The target is a DUF1850 domain-containing protein from Actinomycetes, or possibly one domain of it.

Target sequence: MLTVLLSDSAGPGPAWFGAREHETGDVLLSLPVELGQRVELVHTHSVHRRPVHEVYSVSVSDGLLMEEIRFDAHGANLPSGPETIGGVTTTFERVASGYRADHHGRPLGTVRMVVGSRDVDHRLVVADKEIRLLDLAEPGTRIELYTWTHLRDPGE

Starting design, a 64-residue minibinder: MSKKYTPEEIIALAEEAAESDEAWDLFVDVVMEQYPDKDFALFVVSNPNVFLGDLDLIEFLRSQ

Predicted complex (target, then binder):
């Protein structure tokens, strides 16, 4: 926890994006980001072996938002058409490079996931960095992707 | 494992998994135990709070 007195940050600062171990809360990754920052989770589909891109964004009040999923091959656990989730209806499109499911910033809060094997090779792409999840945790580790904002100066 | 969950029961667990940490832990435990193919099991449990309700997942689970 940062204290306002020690951080010395004034006014609205950047948001933070992080990954933590689900069971212990141990922080595995913490990066400063801007509000609205896109975060991509990229992996190799374990069956079809093609890339899948899941794109989130950082909000101040709703945690991570689901923006879109892009992939170029049909496969299990991938959208196959429009769906309505939590009052949001997705848009499913065939595009020149494959398929795109647009979730329109559907609120997710914290994203729970399990770190995939080397053959799945989950990577986070955020703020011009690429972070391989296997550099942070073993396959099968349960983790949470989350966001937060730091404290504001008193009197704002 | 003494119980084998049907594809429909796995989807129901996945739908519940979006609602609480406890439900998510159960979902992951069940899938990881029932499907000894580690890559398949990890694939099934990936991002359940993103794709819940996708009917193609049921057909996929039945094909395995």
């Amino acid at each position: 926890m940062l204290t306002v007195l020690l951080s010395d940050s004034a006014g609205p600062g950047p948001a933070w994006f992080g990954a933590r171990e689900h069971e212990t809360g141990d922080v595995l990754l913490s990066l400063p980001v801007e509000l609205g920052q896109r975060v991509e989770l990229v992996h190799t589909h374990s069956v079809h072996r093609r890339p899948v891109h899941e794109v989130y964004s950082v909000s101040v009040s709703d945690g991570l938002l689901m923006e879109e999923i892009r992939f170029d091959a049909h496969g299990a656990n991938l959208p196959s058409g429009p769906e309505t989730i939590g009052g949001v209806t997705t848009t499913f499109e065939r595009v020149a490079s494959g398929y795109r499911a647009d979730h329109h910033g559907r609120p997710l809060g914290t994203v729970r996931m399990v770190v995939g094997s080397r053959d799945v090779d989950h990577r986070l792409v955020v703020a011009d960095k690429e972070i391989r999840l296997l550099d942070l945790a073993e396959p099968g580790t349960r983790i949470e992707l989350y966001t937060w904002t730091h404290l504001r100066d008193p009197g704002e | 494992m003494s119980k084998k969950y049907t594809p429909e029961e796995i989807i129901a667990l996945a739908e519940e998994a979006a609602e609480s940490d406890e439900a998510w832990d159960l979902f992951v435990d069940v899938v990881m135990e029932q499907y000894p193919d580690k890559d398949f099991a990890l694939f099934v449990v990936s991002n359940p709070n993103v794709f819940l309700g996708d009917l193609d997942l049921i057909e996929f689970l039945r094909s395995q």

All structures and outcomes here come from comparing computational predictions, and none has been measured.

## Trial 1: L52H

The binder's L52, in helix 4, has no consistent contact with the target. With L52H, predicted affinity is about the same, and the starting design stays. The histidine only grazes the target's E83 and I85, probably too lightly to matter.

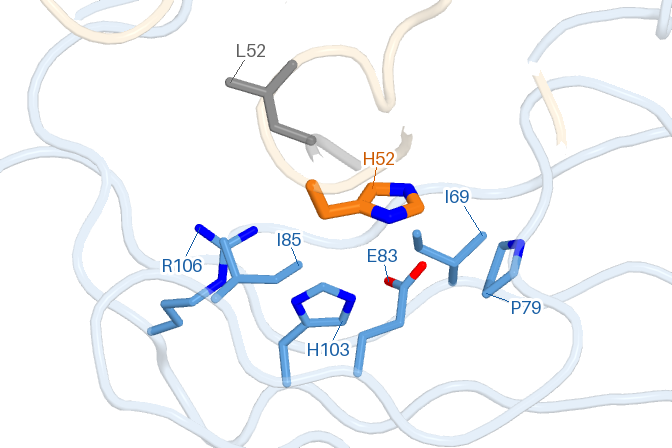
L52H near the target's E83 and I85, with the old side chain in gray, the new one in orange and target residues in blue. Only one of the repeated predictions is pictured each time, with dashes for its possible hydrogen bonds; the description keeps to bonds found in a majority of the models.

## Trial 2: V44A and F60D

V44A shortens a helix 3 residue that brushes the target's N77, and F60D replaces a helix 5 ring that rests on the target's V47 and A76. The pair is computed to be roughly neutral and is not kept.

Neither new residue holds a contact. The binder repositions, losing some helix 2 contacts, while its I11, E15 and F40 reach the target's I85, G86 and V47, respectively. These gains may offset the losses.

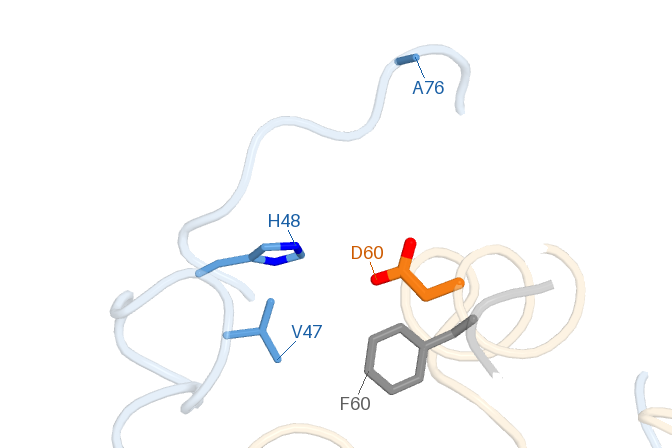
F60D beside the target's V47, H48 and A76.

## Trial 3: L42N and D56H

The binder's L42, in helix 3, lightly touches the target's V114 to S117 and G140, while D56 in helix 5 skims the target's S80. Mutated to asparagine and histidine, respectively, they give a design expected to be a weaker binder, which is dropped.

The histidine lies against the target's P79 and hydrogen bonds to E83, but the asparagine makes no lasting contact and helix 2 loses some of its own. Removing a nonpolar side chain at 42 may cost more than the histidine adds, though the mutations are not tested separately.

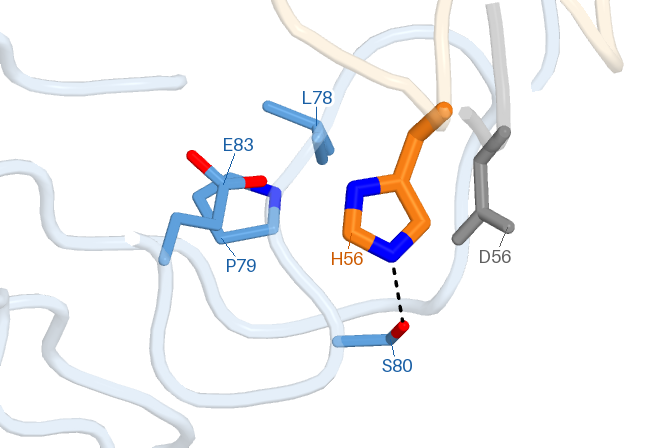
D56H with the target's P79, S80 and E83.

## Trial 4: W24E

W24E changes a helix 2 tryptophan that nestles among the target's H22, R112, M113, V114 and R142. Predicted affinity falls sharply, and the tryptophan stays.

The variant cannot be placed reliably on the target. Glutamate might seem to suit the arginines, but the site probably needs a broad ring to cover their long side chains and the nonpolar residues nearby.

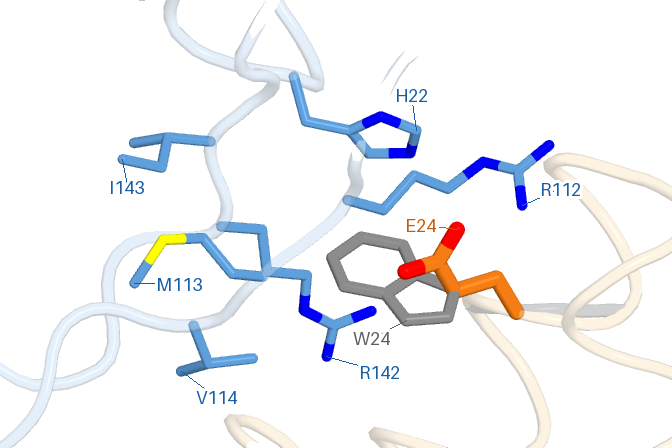
W24E, laid onto the earlier design's pose, among the target's H22, R112, M113, V114 and R142.

## Trial 5: D29H and V50S

D29H alters a helix 2 aspartate that forms a salt bridge with the target's R142. V50S alters a helix 4 valine at the fringe of the target's I85, R106 and L108. Together they are predicted to destabilize the complex and are set aside.

The binding arrangement becomes uncertain. Loss of the charge pair is a plausible cause, but so is the loss of nonpolar surface at 50.

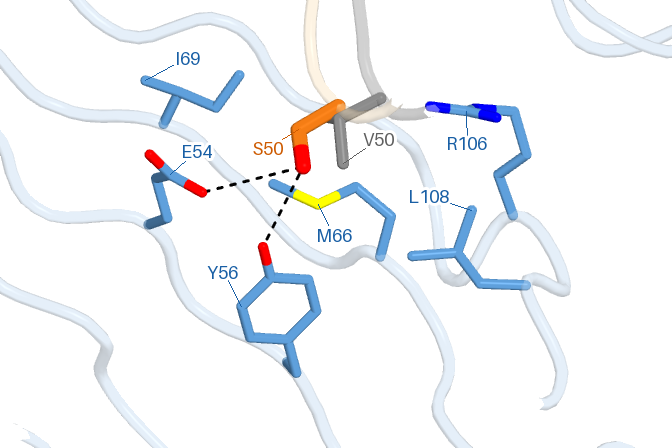
V50S near the target's I69, R106 and L108.

## Trial 6: W24K and F51S

W24K puts a lysine in place of the tryptophan lying between the target's R112 and R142, and F51S removes a helix 4 ring that leans on the target's I69. This design is expected to be a much weaker binder and is discarded.

Again no dependable placement emerges. Lysine may be repelled by the arginines, but since glutamate also fares badly, the missing ring is the likelier common cause. The share due to F51S is unknown.

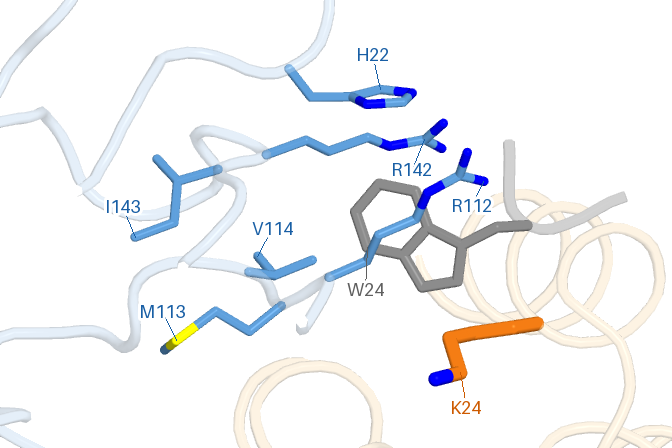
W24K among the target's H22, R112, V114 and R142.

## Trial 7: P48Q

At the start of helix 4, the binder's P48 just reaches the target's R112. P48Q leaves predicted affinity essentially unchanged and is not adopted. Glutamine makes the same glancing contact, which suggests that this position contributes little.

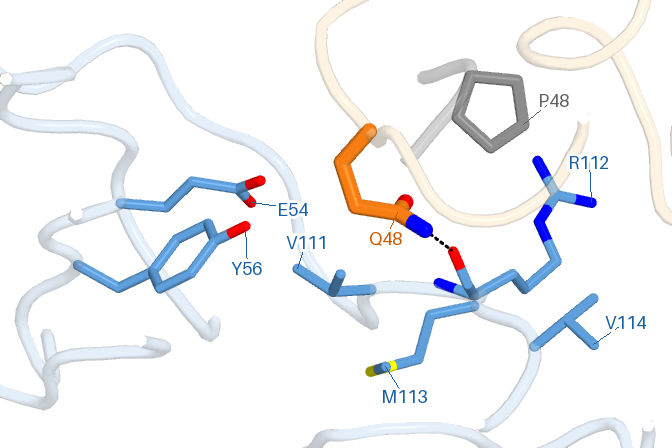
P48Q near the target's R112, M113 and V114.

## Trial 8: A17P and F43L

A17P changes a helix 1 residue whose backbone hydrogen bonds to the target's R112. F43L changes a helix 3 residue that covers the target's H45, S46, A76 and N77 and bonds to N77 through its backbone. The computed effect is negligible, so the starting design remains the best design so far.

Proline loses the bond to R112, while leucine preserves most of the ring's contacts. The binder's D39 gains a backbone hydrogen bond to the target's S46, and its F51 meets N77. Position 43 appears not to need an aromatic ring.

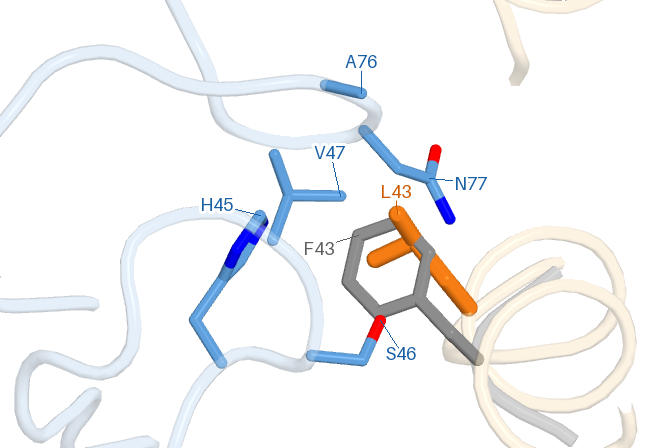
F43L against the target's H45, S46, A76 and N77.

## Trial 9: A17I and D54Q

A17I adds bulk to the binder residue whose backbone bonds to the target's R112. D54Q neutralizes a loop aspartate close to the like charge of the target's E83. The combination is computed to be unfavorable and is not kept.

Isoleucine retains the backbone bond and glutamine settles against the target's N77 and P79, while the binder's W24 slips off V114. These contacts do not clearly explain the result.

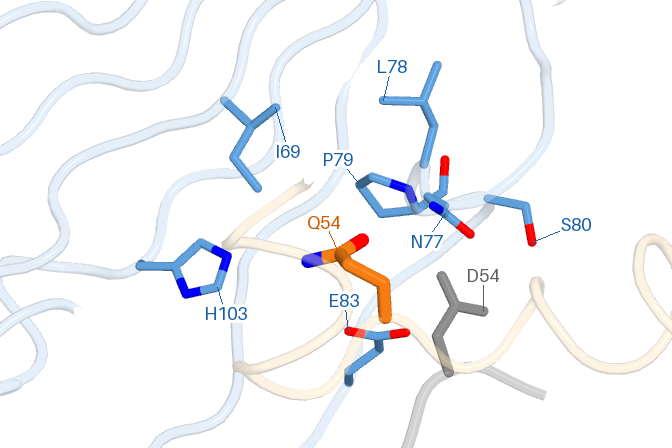
D54Q near the target's N77, P79 and E83.

## Trial 10: D54M

D54M, made alone, gives a nonpolar side chain to the binder's loop position near the target's E83. Predicted affinity falls, and the aspartate stays.

The model no longer settles on a clear binding mode. Both replacements at 54 remove an apparent repulsion, yet neither design benefits. Aspartate may help shape the loop, as short polar side chains often do.

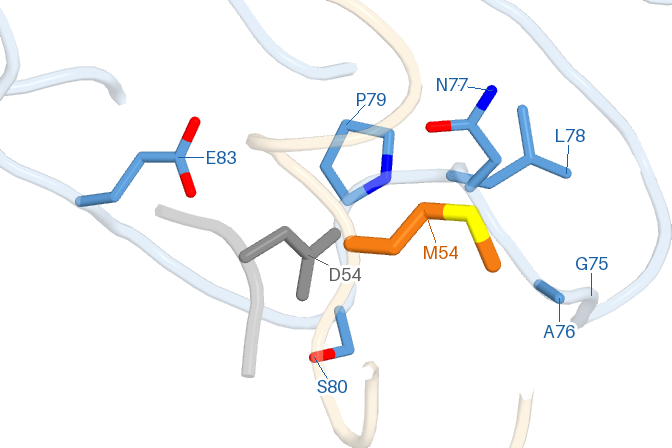
D54M, laid onto the earlier design's pose, near the target's N77, P79 and E83.

## Trial 11: S46G

The binder's S46, at the end of helix 3, makes faint contact with the target's N77, V114 and H122. S46G is predicted to stabilize the complex, and the variant becomes the best design so far.

Glycine itself only brushes N77, and the gains come just after it in the chain. The binder's N47 hydrogen bonds to the target's Y56, the backbone of N49 bonds to the target's R106, and V50 meets the target's I69. Removing the side chain probably lets this turn approach more closely or bend more freely.

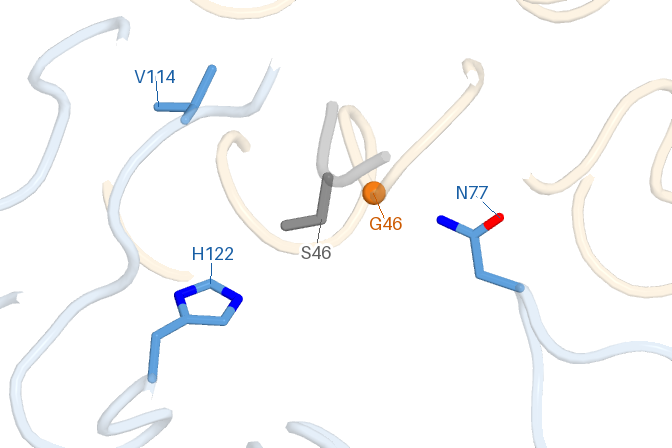
S46G with the target's N77, V114 and H122.

## Trial 12: W24Q

W24Q places a neutral, polar side chain where the binder's tryptophan contacts the target's H22, R112 to V114 and R142. The mutation is computed to be highly unfavorable and is rejected.

This variant also lacks a trustworthy placement. With acidic, basic and neutral replacements all faring badly, the site most likely depends on the size and flat surface of tryptophan.

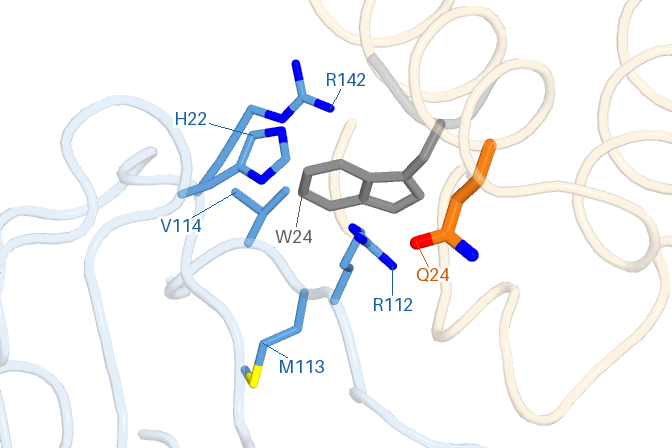
W24Q among the target's H22, R112, M113, V114 and R142.

## Trial 13: F43D and L52I

In the best design so far, the binder's F43 spans the target's H45 to V47, A76 and N77, and its L52 rests on the target's I85. F43D and L52I together give a design expected to be a stronger binder, and both are carried forward.

The aspartate hydrogen bonds to the target's H43 and to both the side chain and backbone of S46, while keeping its own backbone bond to N77. Isoleucine only skims N77 and E83. Contacts also rearrange nearby, with the binder's D39 reaching the target's V120 and its N47 releasing Y56. A carboxylate meeting these polar groups is the likelier source of the gain, although F43D is not tested alone.

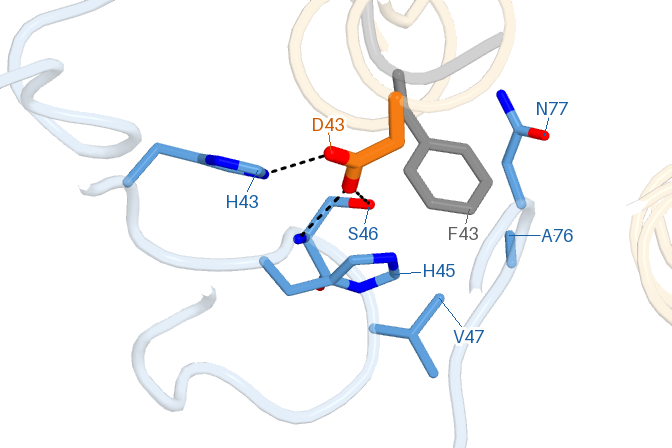
F43D with the target's H43, H45, S46 and N77.

## Trial 14: I52L, G53E and L55P

I52L restores the original leucine at a position that grazes the target's N77 and E83. G53E adds a side chain where only the backbone bonds to the target's N77, and L55P changes a helix 5 residue with no regular target contact. Predicted affinity rises, and all three mutations enter the best design so far.

The binder shifts on the target. Its glutamate lies against the target's F92 and H103, hydrogen bonds to H103 and bonds to Y99 through its backbone. The proline sits against Y99, while the leucine makes no lasting contact. The binder's S20 gains a backbone bond to the target's R112, though W24 and D25 lose some contacts. Engaging the aromatic patch probably outweighs those losses, but the credit cannot be divided among the mutations.

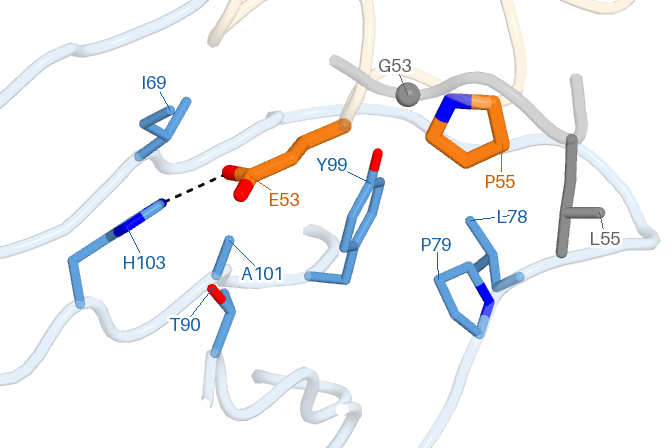
G53E and L55P near the target's P79, Y99 and H103.

## Trial 15: A18L and N49L

The binder's A18, in helix 1, now bonds through its backbone to the target's R112, while N49 in helix 4 has no consistent partner. Changing both to leucine is computed to be favorable, and both mutations are kept.

L18 only brushes R112, whereas L49 lies against the target's H103. Nonpolar contact with that ring may explain the gain. Leucine also suits a helix better than asparagine does, though neither mutation is isolated.

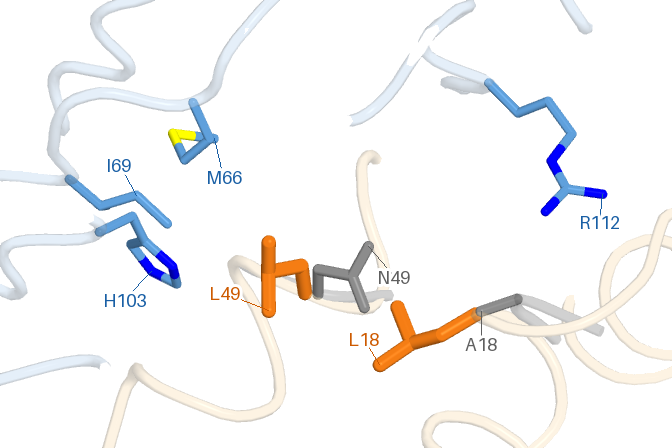
N49L and A18L with the target's M66, I69, H103 and R112.

## Trial 16: V45M and D54M

V45M lengthens a helix 3 residue that rests on the target's V114. D54M replaces an aspartate that, in the current arrangement, hydrogen bonds to the target's H45 and contacts F71. The pair is predicted to destabilize the complex severely and is dropped.

Both methionines touch the same partners as before, but the hydrogen bond to H45 is gone. The binder's S20 also loses the target's R112 and its V50 loses F71, although D25 regains a bond to H22. Since D54M alone is unfavorable in trial 10, the aspartate probably matters in both arrangements. Crowding at 45 may add to the cost.

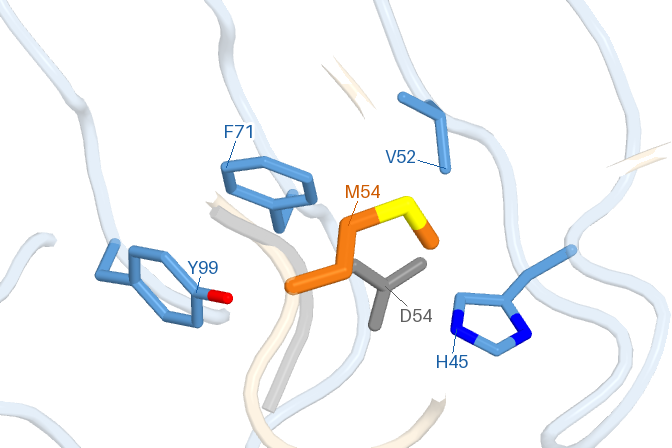
D54M beside the target's H45, V52, F71 and Y99.

## Trial 17: D39T and L49Y

The binder's D39, in helix 3, hydrogen bonds to the target's S117 and sits near the like-charged D119, while its L49 contacts the target's H103. With D39T and L49Y, predicted affinity holds about level, and neither mutation is kept.

Threonine preserves the bond to S117 without the charge, and tyrosine extends across the target's M66, H103, R106 and L108. The contacts do not explain why this brings no gain.

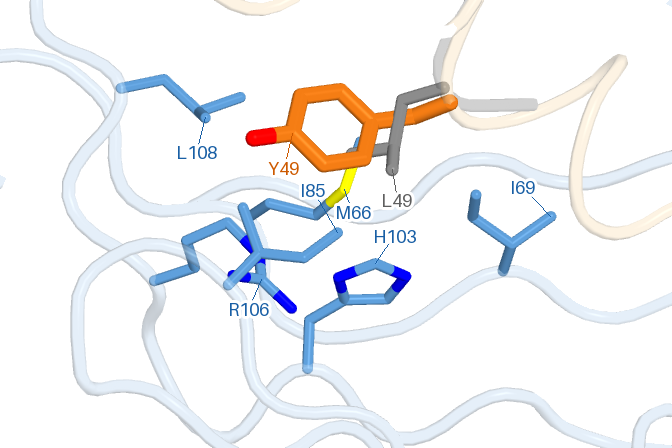
L49Y among the target's M66, H103, R106 and L108.

## The final design

The best design overall comes from trial 15 and carries A18L, F43D, S46G, N49L, G53E and L55P. It is expected to be a much stronger binder than the starting design, and its interface is predicted with confidence.

Final sequence: MSKKYTPEEIIALAEEALESDEAWDLFVDVVMEQYPDKDFALDVVGNPLVFLEDPDLIEFLRSQ

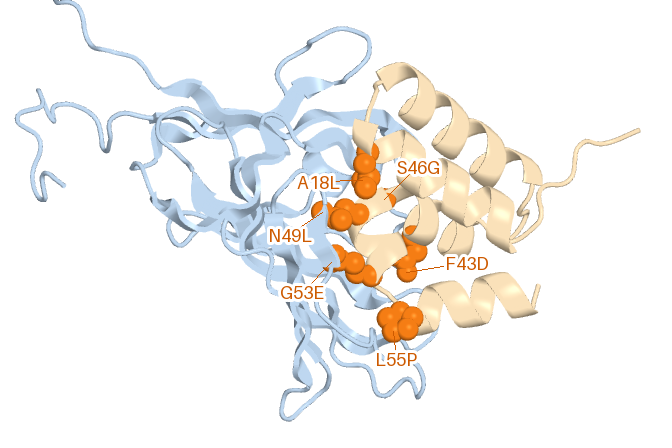
The whole final complex, with the target in pale blue, the binder in pale orange and the side chains that differ from the start as orange spheres.

## What this target wants

Above all, the predictions favor tryptophan at binder position 24, against the target's H22, R112, M113 and R142. Acidic residues surround it in the model, with the binder's D21 pairing with R112 and its D25 and D29 with R142. The binder's V28 and V45 provide compact nonpolar cover for the target's V114.

In helix 3, they favor aspartate at 43, facing the target's H43 and S46, and glycine at 46, whose backbone bonds to the backbone of the target's V114 in the final model. Further along, the preferred design has leucine at 49 and glutamate at 53 against the target's H103, valine at 50 against I69 and F71, aspartate at 54 bonded to H45, and proline at 55 against P79 and Y99. Of the retained mutations, only S46G is tested alone, so the others are best carried over in their tested combinations.

The predictions argue against charged or polar replacements for W24 and against methionine at 54. Paired mutations also suggest caution over glutamine at 54 and over removing the charge at 29 or the nonpolar side chains at 42 and 50. Positions 48 and 52 appear tolerant. Adding contacts or removing a nearby like charge does not by itself ensure higher predicted affinity.